# Antibody mutations against a tetratricopeptide repeat-containing protein

The target is a tetratricopeptide repeat-containing protein from an unclassified Arthrobacter.

Target sequence: MVQDALASGGSRAAQFKRGMVDGVHYLELVEPIKQLKREGQFDEALVLCYKAEAAEGDAGGREPAPWYTEQAAIVHRKLSQKDEEIAVLKGWLAKCPKAHRSGSRIAERLAKLEASK

Starting antibody Fv: VH: EVQLQESGPSLVKPSQTLSLTCSVTGDSITNTFSSWIRKFPGNKLEYMGYIFFKGLTYYHPSLKSRISITRDTSKNQYYLQLNSVTTEDTATYYCARGNTFYWGQGTSVTVSS VL: DIVLTQSPATLSVTPGDSVSLSCRASQSILRLLHWYQQKSHESPRLLIKYANQLESGIPSRFSGSGSGTDFTLSINSVETEDFGMYFCQQSATNPRTFGGGTKLEIK

Here is the predicted structure of the unmutated complex.
């Protein structure tokens, strides 16, 4: 336990290294995503949102970052892509530890969206 | 192995346009940050801007009115254009890839009449 | 803009000493902080990326620590080749910014 943490810097250090795409950490995609959204380049913003989610992966068994999923959902809504909006929210919940699913902002958004249909 | 090399003039007159080229070998310039940085006399570094995914550019606010960063992916080159230079633009100019991880050798540019 | 404050501005040491260089951010940058060395007449050389990841080919006497706002570059047993300028740089927000540098010089 302790030796594994020291040897690899723990699971957090290993997960941070896995967050890389072509020498860019997924946290470094935040500014580009915001800019693409402001400029109305929605398809490009979605590509980066999905790349960020893929780079984070299973978040080391922790709650994954909800921000990229929320941005993708907002963009899908602006594009009137309701099925895609639902799918991205469900995808996040499937990666989220079961104990954290029902209390998440993602679950609340999905519930509201599905109730309106 | 990734290598970057700057090229361009070493002397530019005030009010002219500074144009620099970064040639990259060992990797493609698409889908990562392609940046320009400069170092002033006195060892101060300034991040000037980048070109990134799908040609998205970012420019430092103090330079936004006179800077342009472009690229030619077929030549694996990207470019800095800085308009209306003054003596305050005298610096060593670096290109950098992967945000700022890999630097070129730098090119010294003096702005003087 | 995120201000990176490096301290001290100058460190005068004897080879064999161990030193720590500080970089403080004006707001949290998580672990998106990188360390560079620049010797006279050379380009900056990446030492540490993402706060604590030692770059391939960099001697193990270099290490980095910290997250959030307070970061440290440590050099265990300084060698004569280590003298020069050290810069921190953040990639968390635009504009990307650099610290003012720390000069490591021989005593």
């Amino acid at each position: 336990m302790v030796q594994d943490a020291l040897a690899s810097g723990g699971s957090r250090a290993a997960q941070f290294k896995r967050g890389m795409v072509d020498g860019v950490h997924y946290l470094e995609l935040v500014e580009p995503i915001k800019q693409l959204k402001r400029e109305g380049q929605f398809d490009e913003a979605l590509v980066l949102c999905y790349k960020a989610e893929a780079a984070e992966g299973d978040a080391g068994g922790r709650e994954p970052a909800p921000w990229y999923t929320e941005q993708a959902a907002i963009v899908h809504r602006k594009l009137s892509q309701k099925d895609e909006e639902i799918a991205v929210l469900k995808g996040w919940l499937a990666k989220c530890p079961k104990a954290h699913r029902s209390g998440s902002r993602i679950a609340e958004r999905l519930a509201k969206l599905e109730a309106s249909k | 192995e990734v290598q970057l090399q700057e090229s361009g003039p070493s002397l530019v007159k005030p009010s002219q346009t500074l144009s620099l080229t970064c040639s990259v070998t060992g990797d493609s310039i698409t889908n990562t940050f392609s940046s320009w940085i400069r170092k002033f006399p006195g060892n101060k570094l300034e991040y000037m801007g980048y070109i990134f995914f799908k040609g998205l550019t970012y420019y430092h606010p103090s330079l936004k009115s006179r800077i342009s960063i472009t690229r030619d992916t077929s030549k694996n080159q990207y470019y800095l254009q800085l308009n209306s230079v003054t003596t305050e633009d005298t610096a060593t100019y670096y290109c950098a890839r992967g945000n700022t991880f890999y630097w070129g050798q730098g090119t010294s540019v003096t702005v003087s009449s | 803009d995120i201000v990176l404050t490096q301290s001290p501005a100058t460190l005068s040491v004897t080879p064999g000493d161990s030193v720590s260089l500080s970089c403080r951010a004006s707001q949290s940058i998580l672990r998106l902080l990188h360390w560079y060395q620049q010797k006279s007449h050379e380009s900056p050389r990446l030492l540490i990326k993402y706060a604590n990841q030692l770059e391939s080919g960099i001697p193990s006497r270099f290490s980095g620590s910290g997250s959030g706002t307070d970061f440290t570059l440590s050099i265990n047993s300084v060698e004569t080749e280590d003298f020069g300028m050290y810069f921190c740089q953040q990639s968390a927000t635009n504009p990307r910014t650099f610290g003012g540098g720390t000069k490591l010089e021989i005593k």

All structures and binding effects described here were predicted by computer, and none was measured in a laboratory.

## Round 1: VH F33K

With VH F33K, the modelled interface deteriorated sharply, and the starting design remained the template. In CDR-H1, VH Phe33 had rested against the target's Val24 and Pro32 (numbering is sequential in each chain, and residues without VH or VL are the target's). The lysine variant could not be placed reliably. A flexible, charged side chain was probably ill suited to this nonpolar surface.

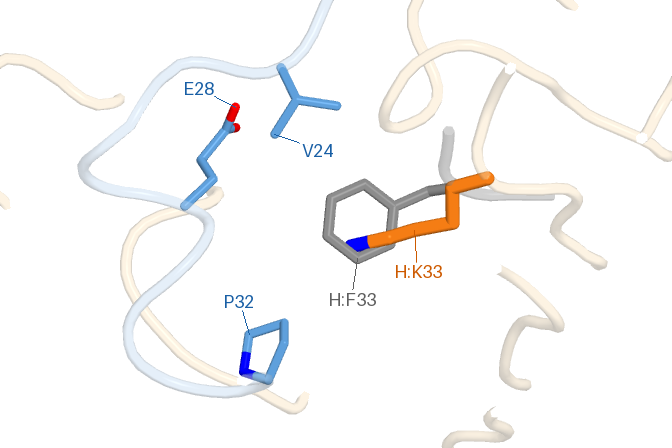
VH F33K, laid onto the earlier design's pose, with the old side chain gray, the new one orange and target Val24, Glu28 and Pro32 blue. Here and below, any dashes link polar atoms that lie close in one sampled model; the text goes by what most predictions agree on, which may be fewer bonds.

## Round 2: VH N99E

VH N99E gave a far poorer predicted binder and was discarded. VH Asn99, in CDR-H3, had formed a hydrogen bond with Glu28, whereas the mutant had no dependable binding pose. An amide can donate a hydrogen bond to a carboxylate, but a second carboxylate would likely repel it.

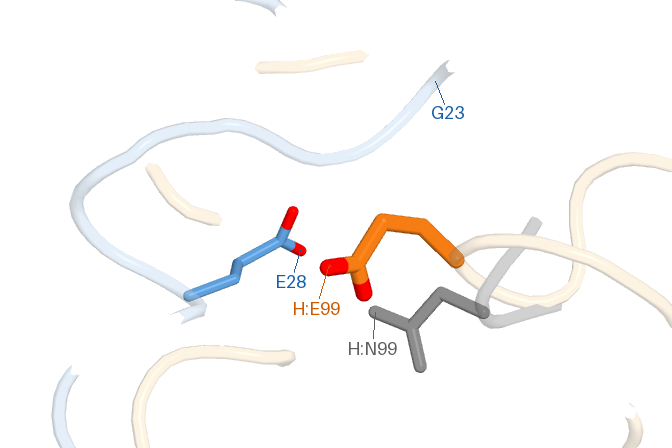
VH N99E, laid onto the earlier design's pose, with target Gly23 and Glu28.

## Round 3: VH T57P

The CDR-H2 mutation VH T57P made the modelled interface much worse, so threonine stayed. VH Thr57 had hydrogen-bonded to Gln35 through its backbone, and with proline the complex became uncertain. Proline lacks a backbone NH and restricts the shape of a loop, and either property could have disrupted that bond.

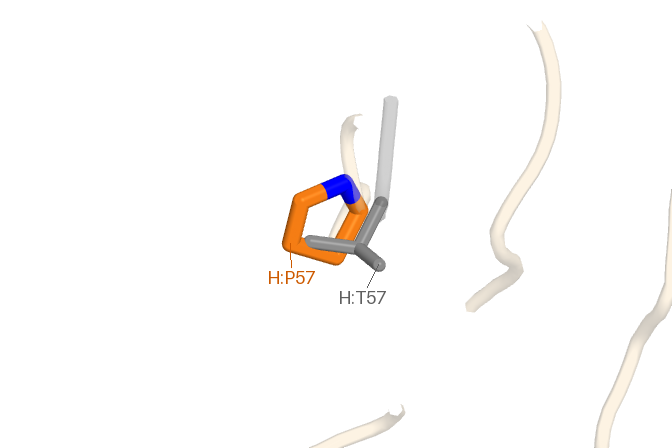
Close-up of VH T57P, with no target residue near enough to draw.

## Round 4: VL R31S

VL R31S improved the modelled interface and became the new template. This CDR-L1 position lay against Phe16 both before and after, so the contacts alone did not explain the gain. Removing a long, positive side chain near the target's Arg12 may have helped.

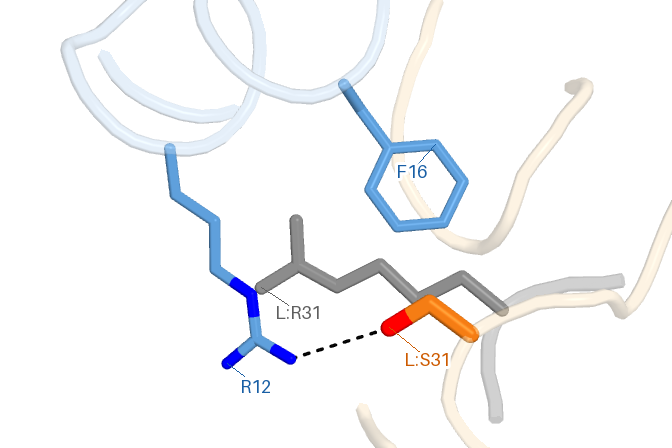
VL R31S with target Arg12 and Phe16.

## Round 5: VH T32D

Introducing VH T32D produced a much poorer predicted binder, which was set aside. VH Thr32, in CDR-H1, had only grazed Asp22, Gly23 and Val24, yet the aspartate variant found no convincing pose. Repulsion from Asp22 was a plausible cause: even a lightly contacting position can be sensitive to charge.

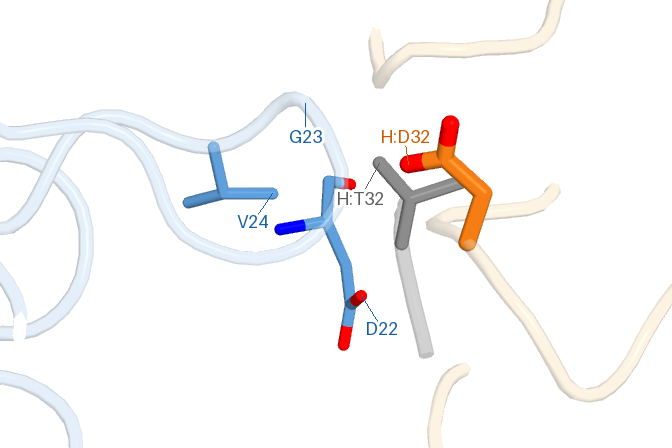
VH T32D, laid onto the earlier design's pose, with target Asp22, Gly23 and Val24.

## Round 6: VH F52Y

VH F52Y yielded a better predicted binder and joined VL R31S in the template. In CDR-H2, VH Phe52 had packed against Leu29 and Pro32. Tyrosine kept those contacts, added packing with Asp22 and Leu48, and hydrogen-bonded to Asp22. Its hydroxyl apparently supplied a polar partner while the ring still covered the nonpolar patch.

Other contacts changed too. VH Thr32 gained a hydrogen bond to the Asp22 backbone, VL Tyr50 gained one to the His25 backbone, and VH Phe33 reached Leu29. Meanwhile, VL Leu30 and VL Leu32 lost their packing with Leu27.

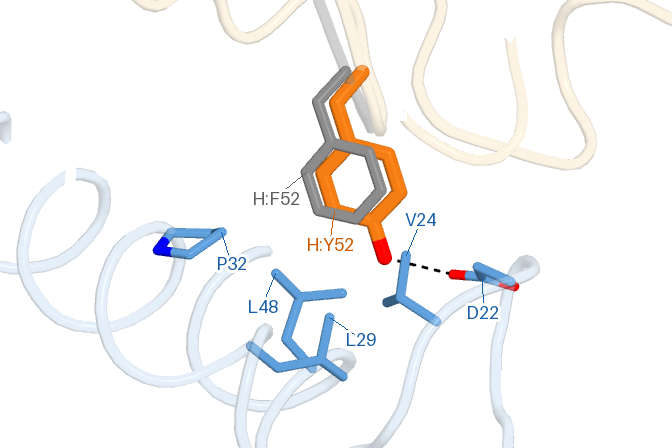
VH F52Y with target Asp22, Val24, Leu29, Pro32 and Leu48.

## Round 7: VL A92S

VL A92S left the modelled interface essentially unchanged and was not retained. The CDR-L3 alanine had brushed Glu31, and the serine merely brushed Val2. Neither small side chain seemed to contribute much.

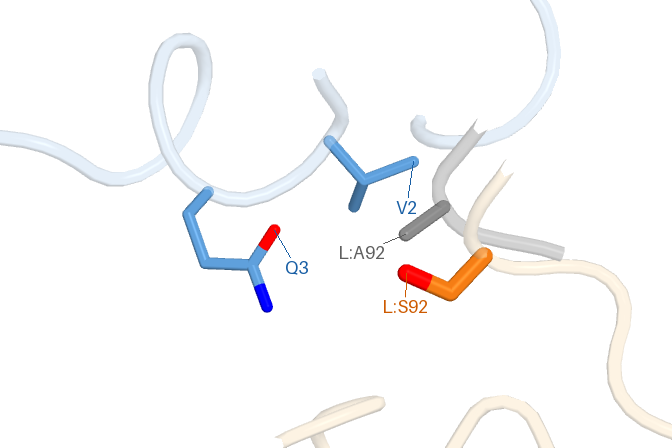
VL A92S with target Val2 and Gln3.

## Round 8: VL T93D

After VL T93D, predicted binding was about the same, and the template stood. VL Thr93, in CDR-L3, had hydrogen-bonded to Glu31, while aspartate made no lasting target contact. The bond appeared dispensable, perhaps because the neighbouring VL Asn94 and VL Arg96 also engaged Glu31 in the template.

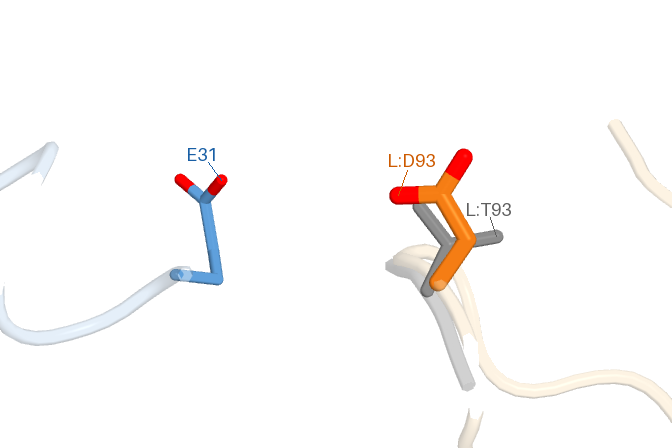
VL T93D with target Glu31.

## Round 9: VH F101G

The modelled interface deteriorated with VH F101G, which was dropped. VH Phe101, in CDR-H3, had made only glancing contact with Gly23, and glycine made no consistent contact. The larger losses lay elsewhere: VH Thr32 and VH Tyr52 lost their hydrogen bonds to Asp22, and VH Phe33 left Leu29. New hydrogen bonds between VL Ser28 and Gln3 did not compensate. The phenylalanine may have supported the surrounding loops in a way that flexible glycine could not.

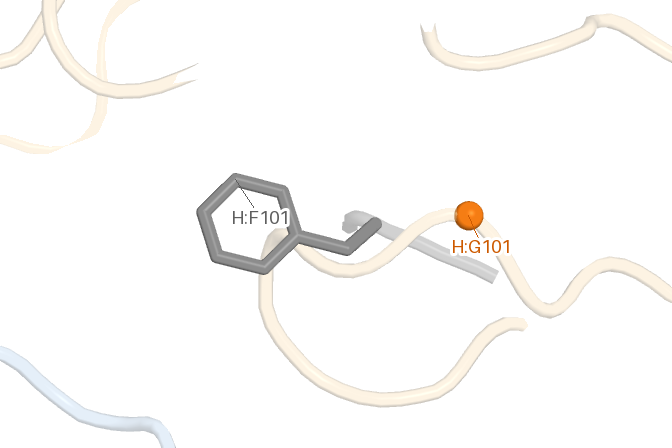
VH F101G, with the old binder laid onto the new pose and no target residue near enough to draw.

## Round 10: VH Y52W

VH Y52W was a far poorer predicted binder, so tyrosine was kept. Tryptophan still packed against Leu29, Pro32 and Leu48, but gave up both the hydrogen bond and the packing with Asp22. VH Phe33 also lost Leu29, and VL Arg96 lost its salt bridge to Glu28, although VL Leu32 regained Leu27. Phenylalanine had managed without the Asp22 bond, so the bulk of the indole ring probably added to the damage.

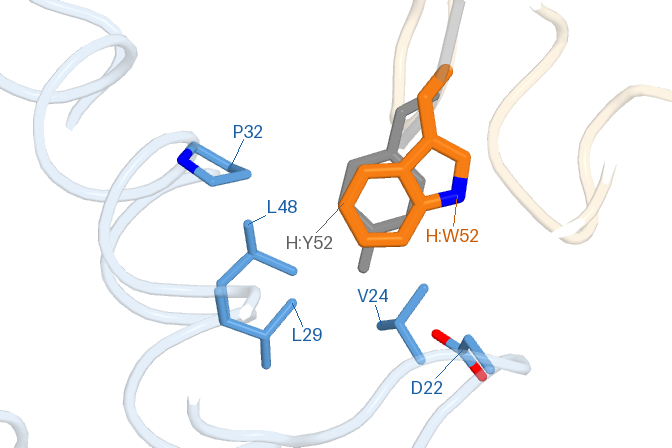
VH Y52W with target Asp22, Val24, Leu29, Pro32 and Leu48.

## Round 11: VH Y50D

VH Y50D caused a large deterioration in the modelled interface and was rejected. This CDR-H2 tyrosine had lightly touched Pro32 and Gln35, and aspartate held no stable contact. VH Phe53 picked up Leu36, but the Asp22 hydrogen bonds from VH Thr32 and VH Tyr52 disappeared, as did the packing of VH Phe33 on Leu29. The ring may have braced its neighbours, and a negative charge may also have been unwelcome facing this acidic site.

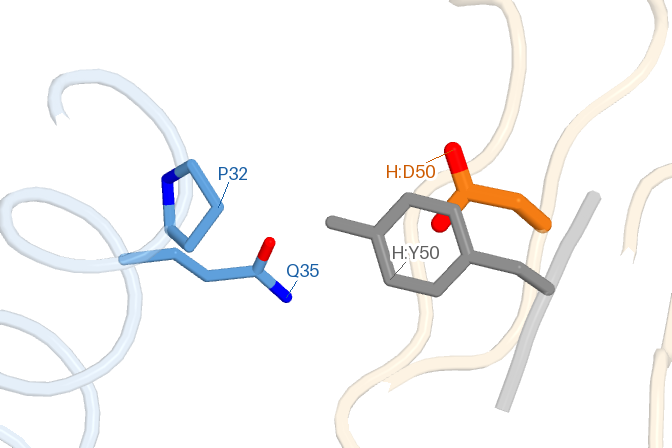
VH Y50D with target Pro32 and Gln35.

## Round 12: VL N52G

VL N52G made no appreciable difference to predicted binding and was not carried forward. Neither asparagine nor glycine at this CDR-L2 position kept in contact with the target, consistent with a peripheral role.

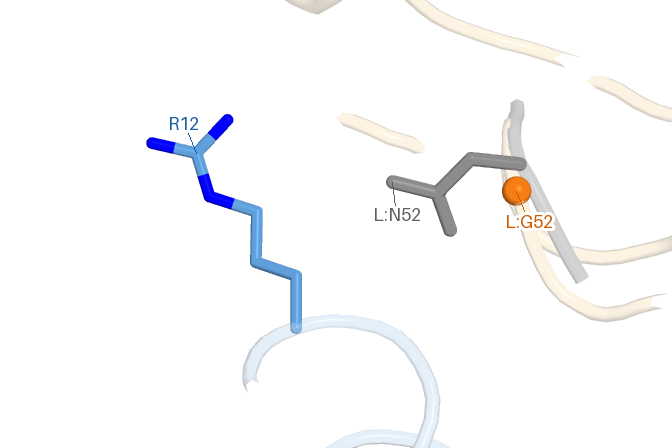
VL N52G with target Arg12.

## Round 13: VH N99Y

A much poorer predicted binder resulted from VH N99Y, leaving the template unaltered. By this stage, VH Asn99 only skimmed Val24. Tyrosine packed against that residue, but the binding pose shifted, suggesting that the ring did not fit the original arrangement. Together with round 2, this pointed to a position suited to a small, neutral side chain.

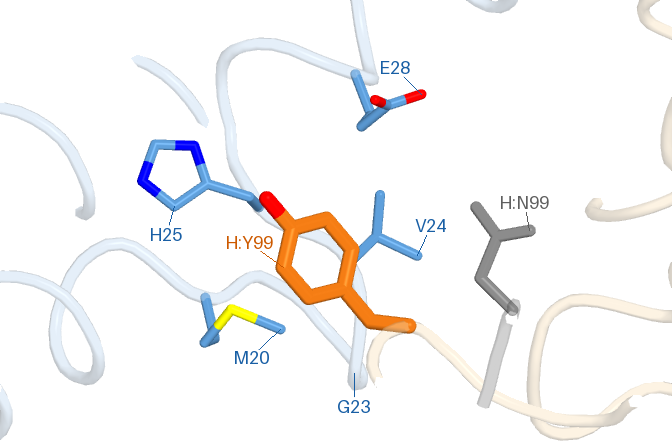
VH N99Y, with the old binder laid onto the new pose, and target Met20, Gly23, Val24, His25 and Glu28.

## Round 14: VL L30F

With VL L30F, the modelled interface neither improved nor deteriorated noticeably, and leucine stayed. The CDR-L1 leucine had been in marginal contact with Leu27, whereas phenylalanine packed against Val2, Gln3 and Leu6. This N-terminal stretch may have been too mobile for the extra packing to help.

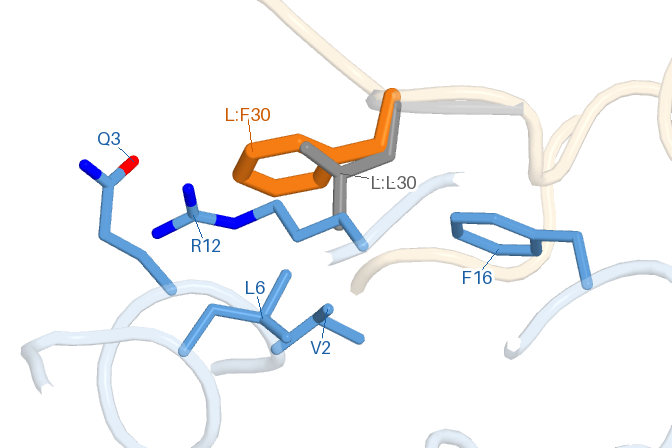
VL L30F, with the old binder laid onto the new pose, and target Val2, Gln3, Leu6, Arg12 and Phe16.

## Round 15: VL R96K

VL R96K gave a poorer predicted binder and was not adopted. VL Arg96, in CDR-L3, had formed salt bridges with Glu28 and Glu31, but lysine sustained no target contact. VH Phe33 also lost its packing on Leu29, and VH Tyr52 its packing on Asp22 and Leu48. Positive charge alone was apparently insufficient, since arginine's longer reach and broad guanidinium group can span carboxylates more readily than lysine's amine.

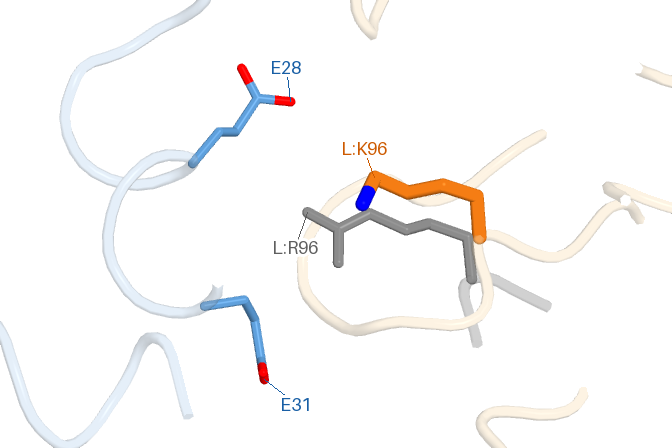
VL R96K with target Glu28 and Glu31.

## Round 16: VL T93N

Predicted binding held roughly steady with VL T93N, and the template kept threonine. Like aspartate in round 8, asparagine lost the hydrogen bond to Glu31 and formed no persistent replacement. This again suggested that the bond mattered little.

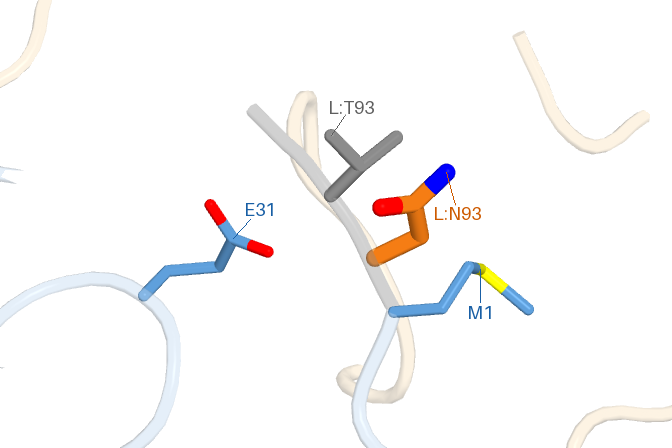
VL T93N with target Met1 and Glu31.

## Round 17: VH Y52K

The modelled interface deteriorated severely with VH Y52K, and the mutation was discarded. Tyrosine had combined a hydrogen bond to Asp22 with packing on Asp22, Leu29, Pro32 and Leu48, while the lysine variant had no trustworthy pose. Lysine could in principle pair with Asp22, but it probably could not replace the ring against the nonpolar residues.

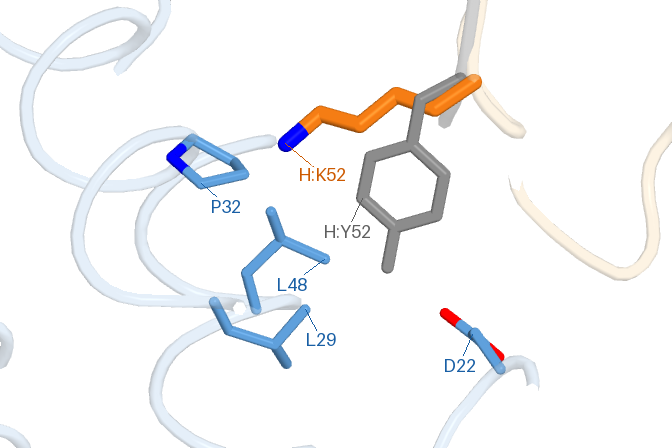
VH Y52K, laid onto the earlier design's pose, with target Asp22, Leu29, Pro32 and Leu48.

## The final design and what the target wants

The best design combined VL R31S and VH F52Y. It was a far better predicted binder than the starting antibody, and its interface was modelled with confidence.

Final sequence: VH: EVQLQESGPSLVKPSQTLSLTCSVTGDSITNTFSSWIRKFPGNKLEYMGYIYFKGLTYYHPSLKSRISITRDTSKNQYYLQLNSVTTEDTATYYCARGNTFYWGQGTSVTVSS VL: DIVLTQSPATLSVTPGDSVSLSCRASQSILSLLHWYQQKSHESPRLLIKYANQLESGIPSRFSGSGSGTDFTLSINSVETEDFGMYFCQQSATNPRTFGGGTKLEIK

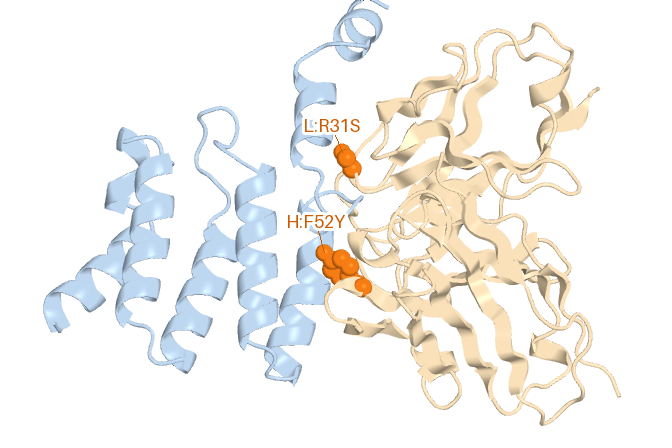
The final complex, with the target pale blue, the binder pale orange and the side chains that differ from the start as orange spheres.

The predictions favored aromatic rings over the target's Val24, Leu29, Pro32 and Leu48: phenylalanine at VH 33 and tyrosine at VH 52, where the hydroxyl could reach Asp22. VH Thr32 and the backbone of VH Thr57 added hydrogen bonds to Asp22 and Gln35. VH Phe53, VH Lys54 and VH Leu56 extended the packing along the helices, though they were never varied.

At Glu28 and Glu31, the models favored arginine at VL 96, accompanied by hydrogen bonds from the untested VL Tyr50, VL Ser91 and VL Asn94. Beside Phe16, serine was preferred to arginine at VL 31. VL positions 30, 52, 92 and 93 tolerated the substitutions tried, without benefit.

The predictions argued against acidic residues at VH 32 and VH 99, lysine at VH 33, VH 52 and VL 96, larger rings at VH 52 and VH 99, and proline at VH 57. They also favored keeping VH Tyr50 and VH Phe101, which scarcely touched the target but appeared to support the residues that did.